Engineer: The target is the nitrate reductase molybdenum cofactor assembly chaperone from Loigolactobacillus: MINIQRVDELRPGFVYFSHLLDYPDDEVMLPTFLSDFQRDYPETENKVAFVKWIEKMQSKSLFNLQKEYSNLFELNKRFTLYLSYYRYQDSRERGQLLAKLKMLYEMFGVSVDGDELADYFPLMLEFLSYGEWDQDERQQDIGLVFQVIEDGTYNIIQNEVEYADEDYLELVRLLRQEFKSCIVPQQEVARS

The starting minibinder is: MSEGSSSSEEAREEEIRRLVKRLKVDPDPEVAYEFYALFSDDSVSFSLKVLIFEAFELFFSLQ

In silico complex, binder last:
Amino acid sequence: MINIQRVDELRPGFVYFSHLLDYPDDEVMLPTFLSDFQRDYPETENKVAFVKWIEKMQSKSLFNLQKEYSNLFELNKRFTLYLSYYRYQDSRERGQLLAKLKMLYEMFGVSVDGDELADYFPLMLEFLSYGEWDQDERQQDIGLVFQVIEDGTYNIIQNEVEYADEDYLELVRLLRQEFKSCIVPQQEVARS
Amino acid sequence: MSEGSSSSEEAREEEIRRLVKRLKVDPDPEVAYEFYALFSDDSVSFSLKVLIFEAFELFFSLQ
Repeated sequence: MINIQRVDELRPGFVYFSHLLDYPDDEVMLPTFLSDFQRDYPETENKVAFVKWIEKMQSKSLFNLQKEYSNLFELNKRFTLYLSYYRYQDSRERGQLLAKLKMLYEMFGVSVDGDELADYFPLMLEFLSYGEWDQDERQQDIGLVFQVIEDGTYNIIQNEVEYADEDYLELVRLLRQEFKSCIVPQQEVARS
Repeated sequence: MSEGSSSSEEAREEEIRRLVKRLKVDPDPEVAYEFYALFSDDSVSFSLKVLIFEAFELFFSLQ
């Protein structure tokens, strides 16, 4: 169960978080990227930490940032951004989940390009940003996306031991903390 | 009734095939939601989920 009102309140941020977790390009290095985030994103308890993180990212050369990204997320399955991999590896069950996510995106007007997998974290965030779920009676079905994000980010954090100082893992921790407010605690679900 | 599981699977397979046939003739968004609901049902076999997914994707490719 998810708190749809809270998801809608955070919605302006999802496009920014998607860009931050995708392979870095010139767009995320622009001063207007930070100023637009500050203008668009609501005043959450983690917003100051996100702003500081973006400032730290922008203090690096794009080349060094790209090296950090590739070393952490592309060359190492321990921190893959294909979030269902942690629970399912390359199982038949993962194939079913990927199909279900793709069906969900298409029902809400988002096509998955070519060969990209539906559990790619930036794509999941892009769906949350652009999907036509906000006035749909079936909007609670986006809870599947939050389930995959919660489980994937939990596993990323459990794998951090030797990599605790990586800036991108700090970003993942911040996103996990921020998204907890979108997930209804099991006690509240049981009370309903 | 120990046979109910097998008969239940056959009935469900027939319902899915009927919905696939409907979708090919008259693409209706409500049928797409029915497919998503069926795909989400843990009692539906893997082979039927493959059929559901293929029908769903065909619907959206024909828009």

Analyst: All structures and outcomes here are computed predictions, judged at the interface, rather than measurements.

Engineer: What happens with Y33D and F46Y in the binder?

Analyst: Predicted affinity is far lower. Y33 rests against target M107 and R138 and hydrogen-bonds to D136, while binder F46 lies against target R92 and Q96. The mutant cannot be placed reliably. Trading a ring for a short acid beside methionine may be costly, but neither replacement is isolated.

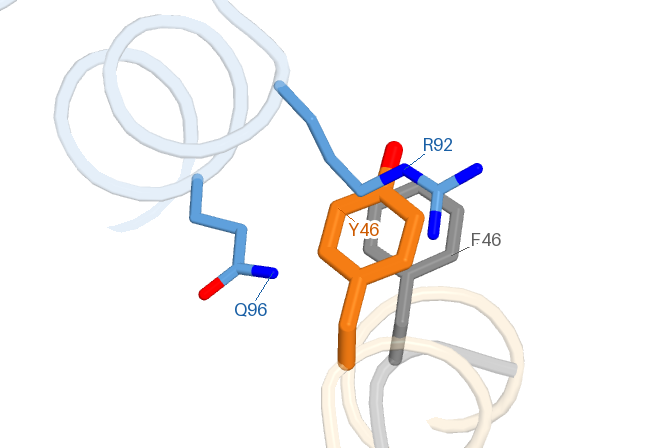
F46Y overlaid on the earlier pose, with the old side chain gray, the new one orange, and target R92 and Q96 blue. Here and below, any dashes link polar atoms that lie close in one sampled model; a bond that most other predictions lack is treated as absent in the text.

Engineer: Back on the starting design, what about P29S, Y33F and Q63R?

Analyst: That mutant comes out far behind in the prediction, with no dependable binding position. Phenylalanine lacks the hydroxyl that could bond to target D136, while binder P29 and Q63 have no lasting contacts to lose. The contacts don't identify the cause.

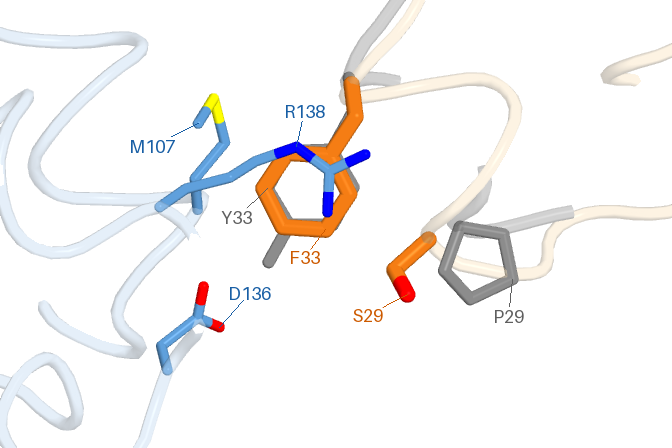
Y33F and P29S overlaid on the earlier pose, with target M107, D136 and R138.

Engineer: And F56T with F60K?

Analyst: They are predicted to destabilize the complex greatly. Binder F56 covers target M103 and M107, and binder F60 leans on target E106. With both rings gone, the placement becomes uncertain, possibly because a small polar threonine and a flexible lysine cannot supply the same broad, nonpolar surface.

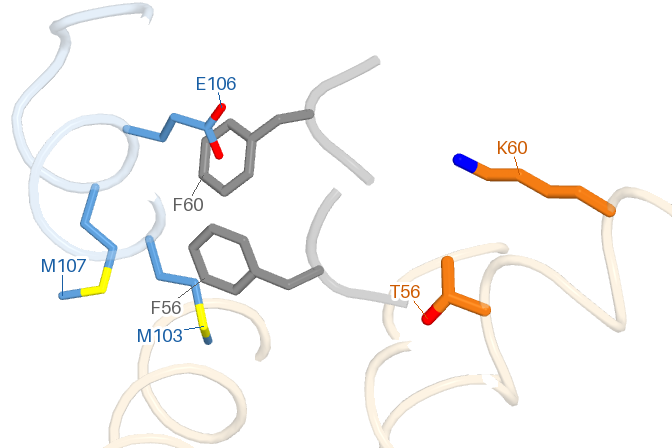
F56T and F60K overlaid on the earlier pose, with target M103, E106 and M107.

Engineer: What do L19R and K21R do?

Analyst: Predicted affinity is far higher, making this the running best. Neither original loop residue holds a steady contact. Now R19 lies against target V15 and Y16 and forms a salt bridge with D36. Binder R21 meets target H19, pairs with D22 and D25, and makes a backbone hydrogen bond to E126.

The binder shifts, bringing its R17 onto target Y130 and its V20 onto target E126, while its F56 and E57 lose some packing. Arginine's long reach and broad charged tip plausibly suit this acidic surface, though the credit can't be divided.

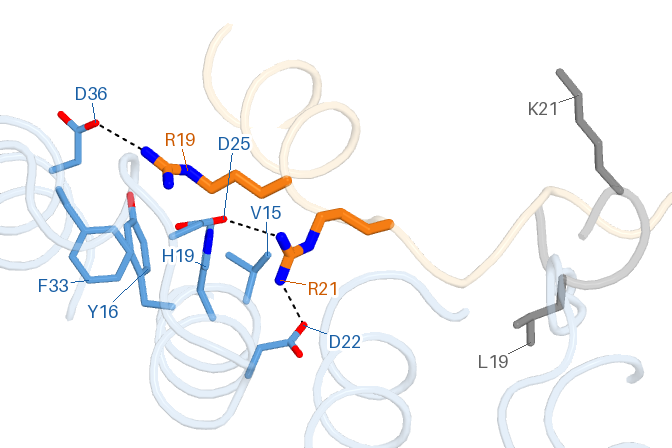
L19R and K21R, with the old binder overlaid on the new pose, near target V15, Y16, H19, D22, D25 and D36.

Engineer: Keeping both arginines, how do L23M, V25E and F53A fare?

Analyst: The mutant is far inferior by the score. Binder L23 nestles among target V110, V112, L123, E126 and F127, binder V25 grazes the surface nearby, and binder F53 covers target A99, K102 and M103. Afterward the pose moves and none of the three keeps a stable contact, suggesting that lost hydrophobic anchoring is to blame.

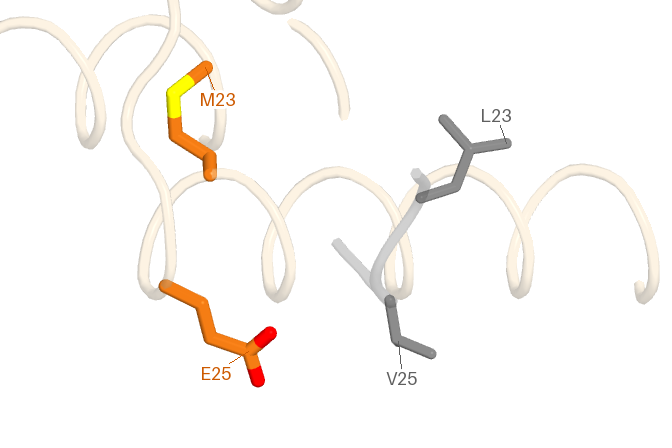
L23M and V25E, with the old binder overlaid on the new pose and no target residue close enough to draw.

Engineer: What about R19Y with E30W?

Analyst: The predicted effect is strongly negative, and no trustworthy pose emerges. Tyrosine cannot reproduce R19's salt bridge to target D36. Binder E30 only brushes target R138, but a bulky tryptophan there could also contribute.

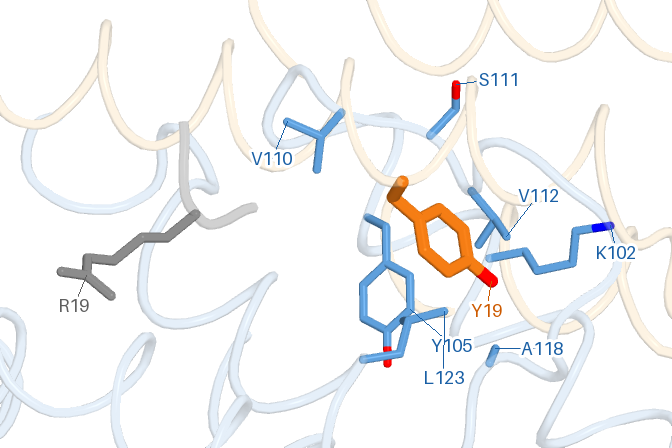
R19Y overlaid on the earlier pose, with target residues including K102, Y105, V110 and L123.

Engineer: And R22Y with D26P?

Analyst: Predicted affinity is much lower, with the binder's position unresolved. R22 forms salt bridges with target D22 and E126 and lies along Y120 and L123. Binder D26 shares a backbone hydrogen bond with target G109. Tyrosine removes the positive charge, and proline restricts the backbone and lacks an amide hydrogen, so either could disrupt this stretch.

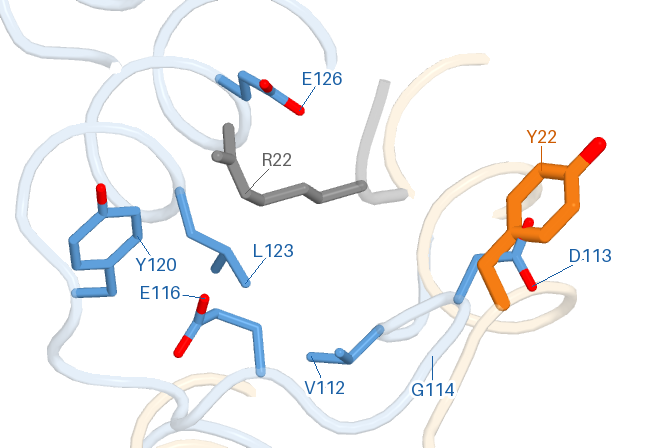
R22Y overlaid on the earlier pose, near target D113, E116, Y120, L123 and E126.

Engineer: What does Y33F do alone?

Analyst: Predicted affinity is essentially unchanged, so Y33 stays. Either ring sits against target M107 and R138, and binder Y36 picks up contact with target D141. The hydroxyl seems dispensable in this pose.

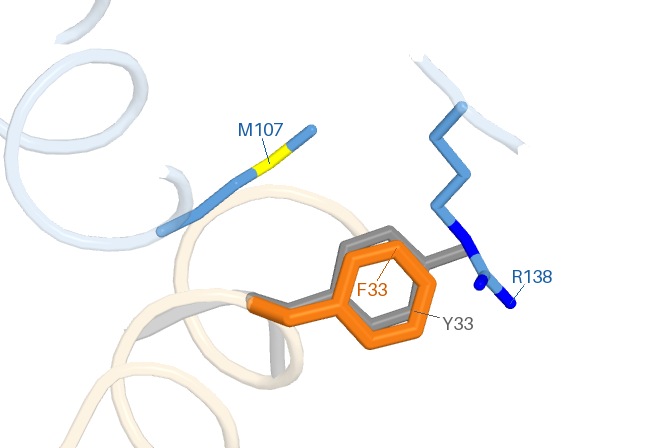
Y33F beside target M107 and R138.

Engineer: And P29S alone?

Analyst: It comes out ahead in the prediction and joins the running best. Serine touches target M107 just as proline does, but binder D26 gains packing and a hydrogen bond with target S111. Removing proline's constraint may let the neighboring loop settle. Neither this replacement nor Y33F hurts here, so their earlier poor showing may reflect Q63R, the combination or the different background.

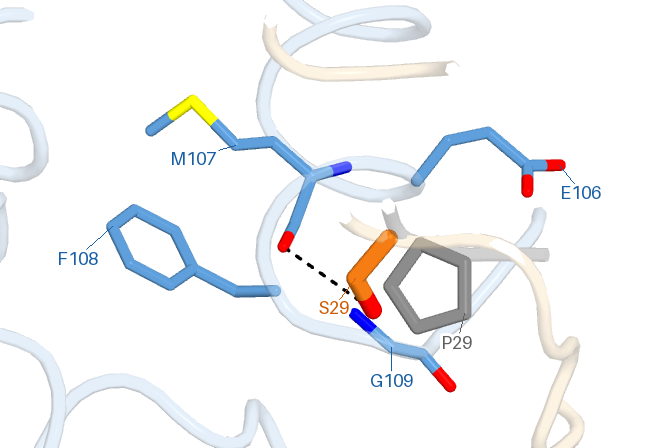
P29S near target E106, M107, F108 and G109.

Engineer: With S29 in place, what about P27T?

Analyst: The predicted effect is about neutral, and it isn't kept. Both residues merely skim target E106. Binder V20 loses its contact with target E126, at no evident cost.

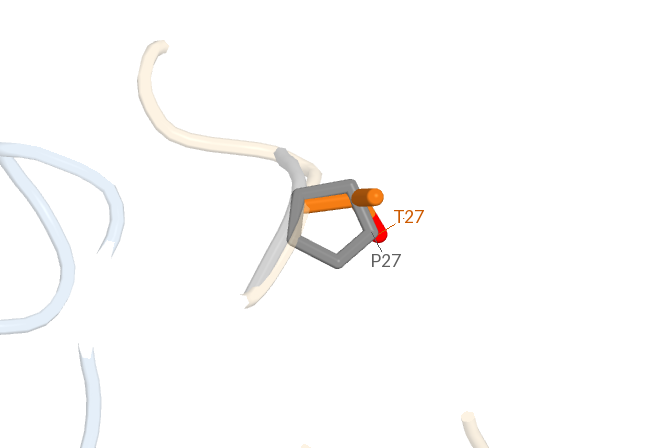
P27T, with no target residue near enough to draw.

Engineer: How about D28F, Y33F and F39E?

Analyst: That mutant is inferior by the score. Binder F39 spans target Q96, A99, K100 and M103, whereas glutamate reaches only K100 and M103. Binder D26 also loses its hydrogen bond to target S111, although binder F35 gains contact with target M103. Position 28 stays disengaged and 33 keeps its partners, so F39E is the likeliest cause, though it isn't isolated.

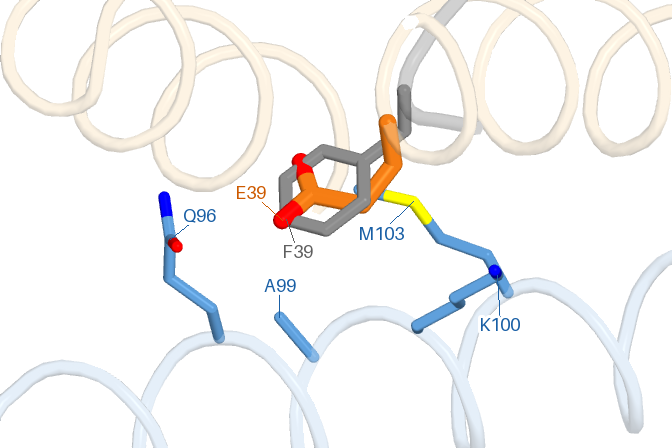
F39E beside target Q96, A99, K100 and M103.

Engineer: What comes of E15D and F56L?

Analyst: They are predicted to destabilize the complex severely, leaving no reliable pose. Binder E15 sits near the like charge of target D36, and aspartate keeps that charge. Binder F56 lies across target M103 and E106, which the smaller leucine may cover poorly. Either replacement could be responsible.

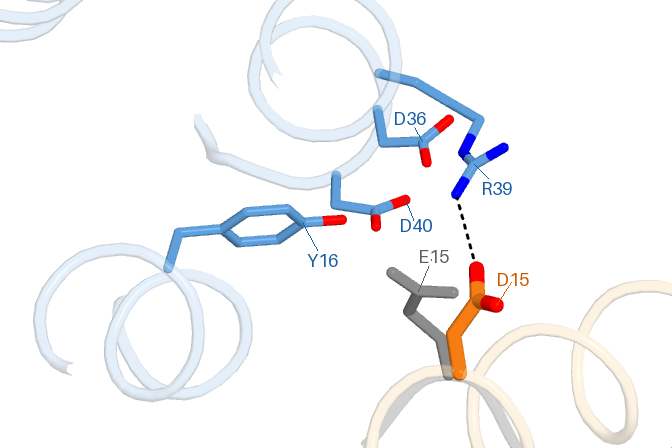
E15D with target Y16, D36, R39 and D40.

Engineer: And V20F, D26G and P27T together?

Analyst: Predicted affinity is higher, and all three enter the running best. V20 touches target E126 and Y130, while phenylalanine keeps only Y130. Glycine gives up D26's packing and its hydrogen bond to target S111, but retains the backbone bond to target G109 and removes a negative charge beside target E106. Binder T27 now makes a backbone hydrogen bond to that glutamate.

Binder R22 also gains a salt bridge to target E116, and binder L23 a backbone bond to target E126, while binder R17 and V25 leave target Y130. Relieved repulsion and a more flexible loop may explain the gain. P27T was neutral alone, so any benefit from it seems to need its partners.

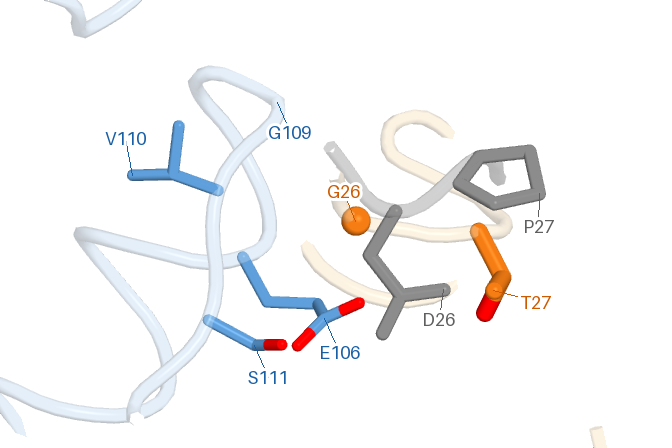
D26G and P27T with target E106, G109, V110 and S111.

Engineer: From there, what do R18Q, L23F and A32I do?

Analyst: The mutant falls far behind in the prediction. Position 18 stays unengaged, and 32 still meets target E106 and M107. Phenylalanine keeps leucine's packing partners and adds target Y105 and S111, but loses the backbone bond to E126. Binder R21, R22 and T27 lose contacts with target H19, E116 and E106, respectively. Extra bulk may be pushing the neighboring loops out of place.

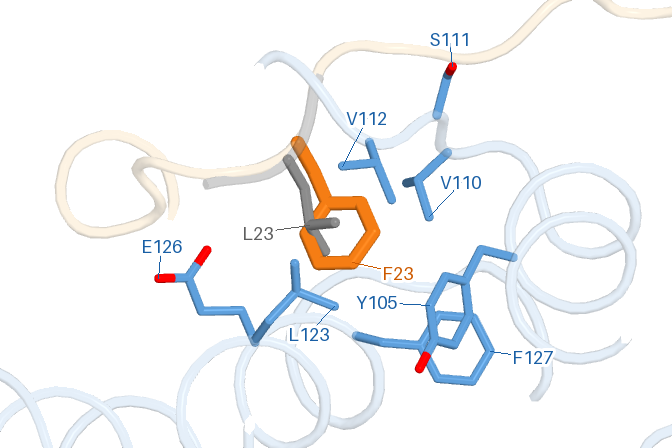
L23F among target Y105, V110, S111, V112, L123, E126 and F127.

Engineer: What about R22M with L23V?

Analyst: The predicted effect is heavily negative. Methionine loses R22's salt bridges to target D22 and E116 and lies against V110 and Y130 instead. Valine leaves leucine's hydrophobic pocket for target G109, and binder F20 and R21 lose contacts too. The segment appears to slip out of register.

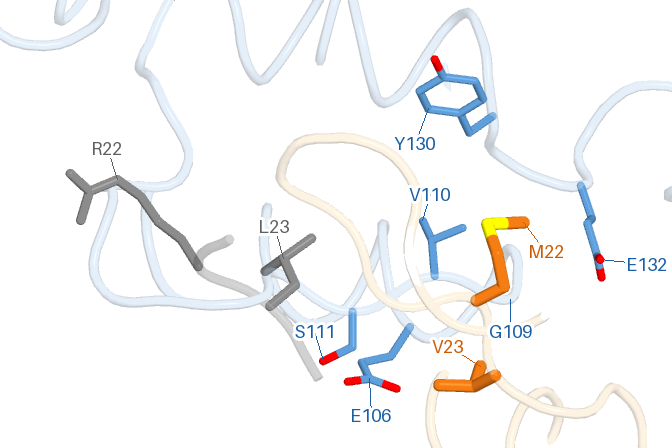
L23V and R22M, with the old binder overlaid on the new pose, near target G109, V110, S111 and Y130.

Engineer: And R18V, R21H and S40Y?

Analyst: Predicted affinity is far lower. Histidine offers just a hydrogen bond to target D22, in place of R21's salt bridges to target D22 and D25 and its contacts with H19 and E126. Binder position 18 still has no steady partner, and 40 still only grazes target K100. Lost charge pairing at 21 is the most plausible cause, though the other replacements may contribute.

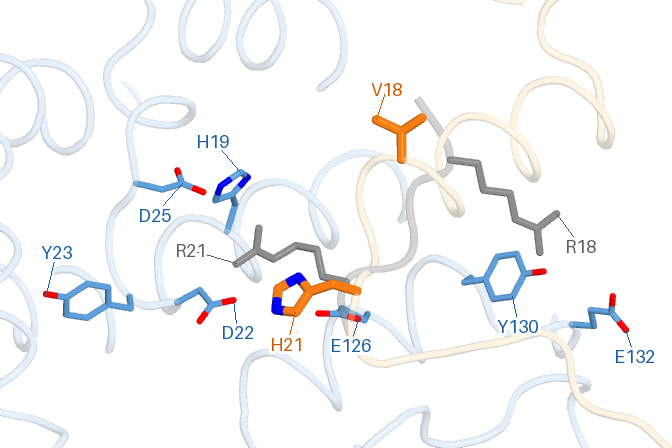
R21H and R18V with target residues including H19, D22, D25 and E126.

Engineer: Which design is best overall?

Analyst: The one carrying L19R, V20F, K21R, D26G, P27T and P29S, whose predicted affinity is far higher than the starting design's: MSEGSSSSEEAREEEIRRRFRRLKVGTDSEVAYEFYALFSDDSVSFSLKVLIFEAFELFFSLQ

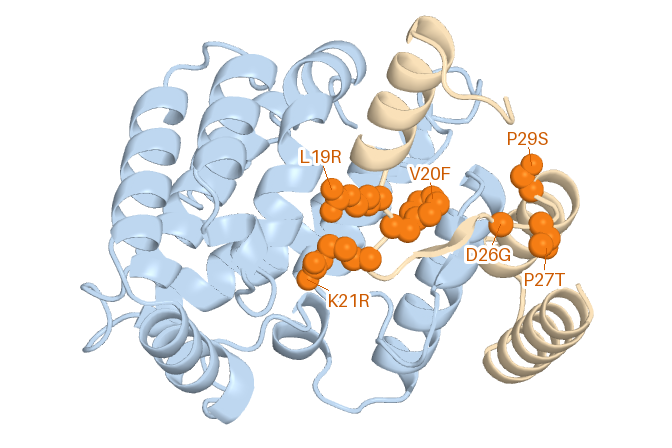
The whole final complex, with the target pale blue, the binder pale orange, and side chains that differ from the start as orange spheres.

Engineer: So what does this target want from a binder?

Analyst: The predictions favor arginines at binder positions 19, 21 and 22, facing acidic target residues. In the final model, 19 pairs with E27, 21 with D22 and D25, and 22 with D22 and E116. They favor leucine at binder 23, in the pocket lined by target V110, V112, L123 and F127, followed by backbone hydrogen bonds to target S111, G109 and E106. Serine is preferred over proline at binder 29, and F20, G26 and T27 are favored as a set.

On the binder's helices, aromatic rings at 33, 36, 39, 46, 53, 56 and 60 cover the target's surface from R92 to M107, with tyrosine or phenylalanine serving at 33. The predictions argue against swapping these rings for small or charged residues, removing the loop arginines, or replacing L23, though those warnings rest on mutants with several replacements at once.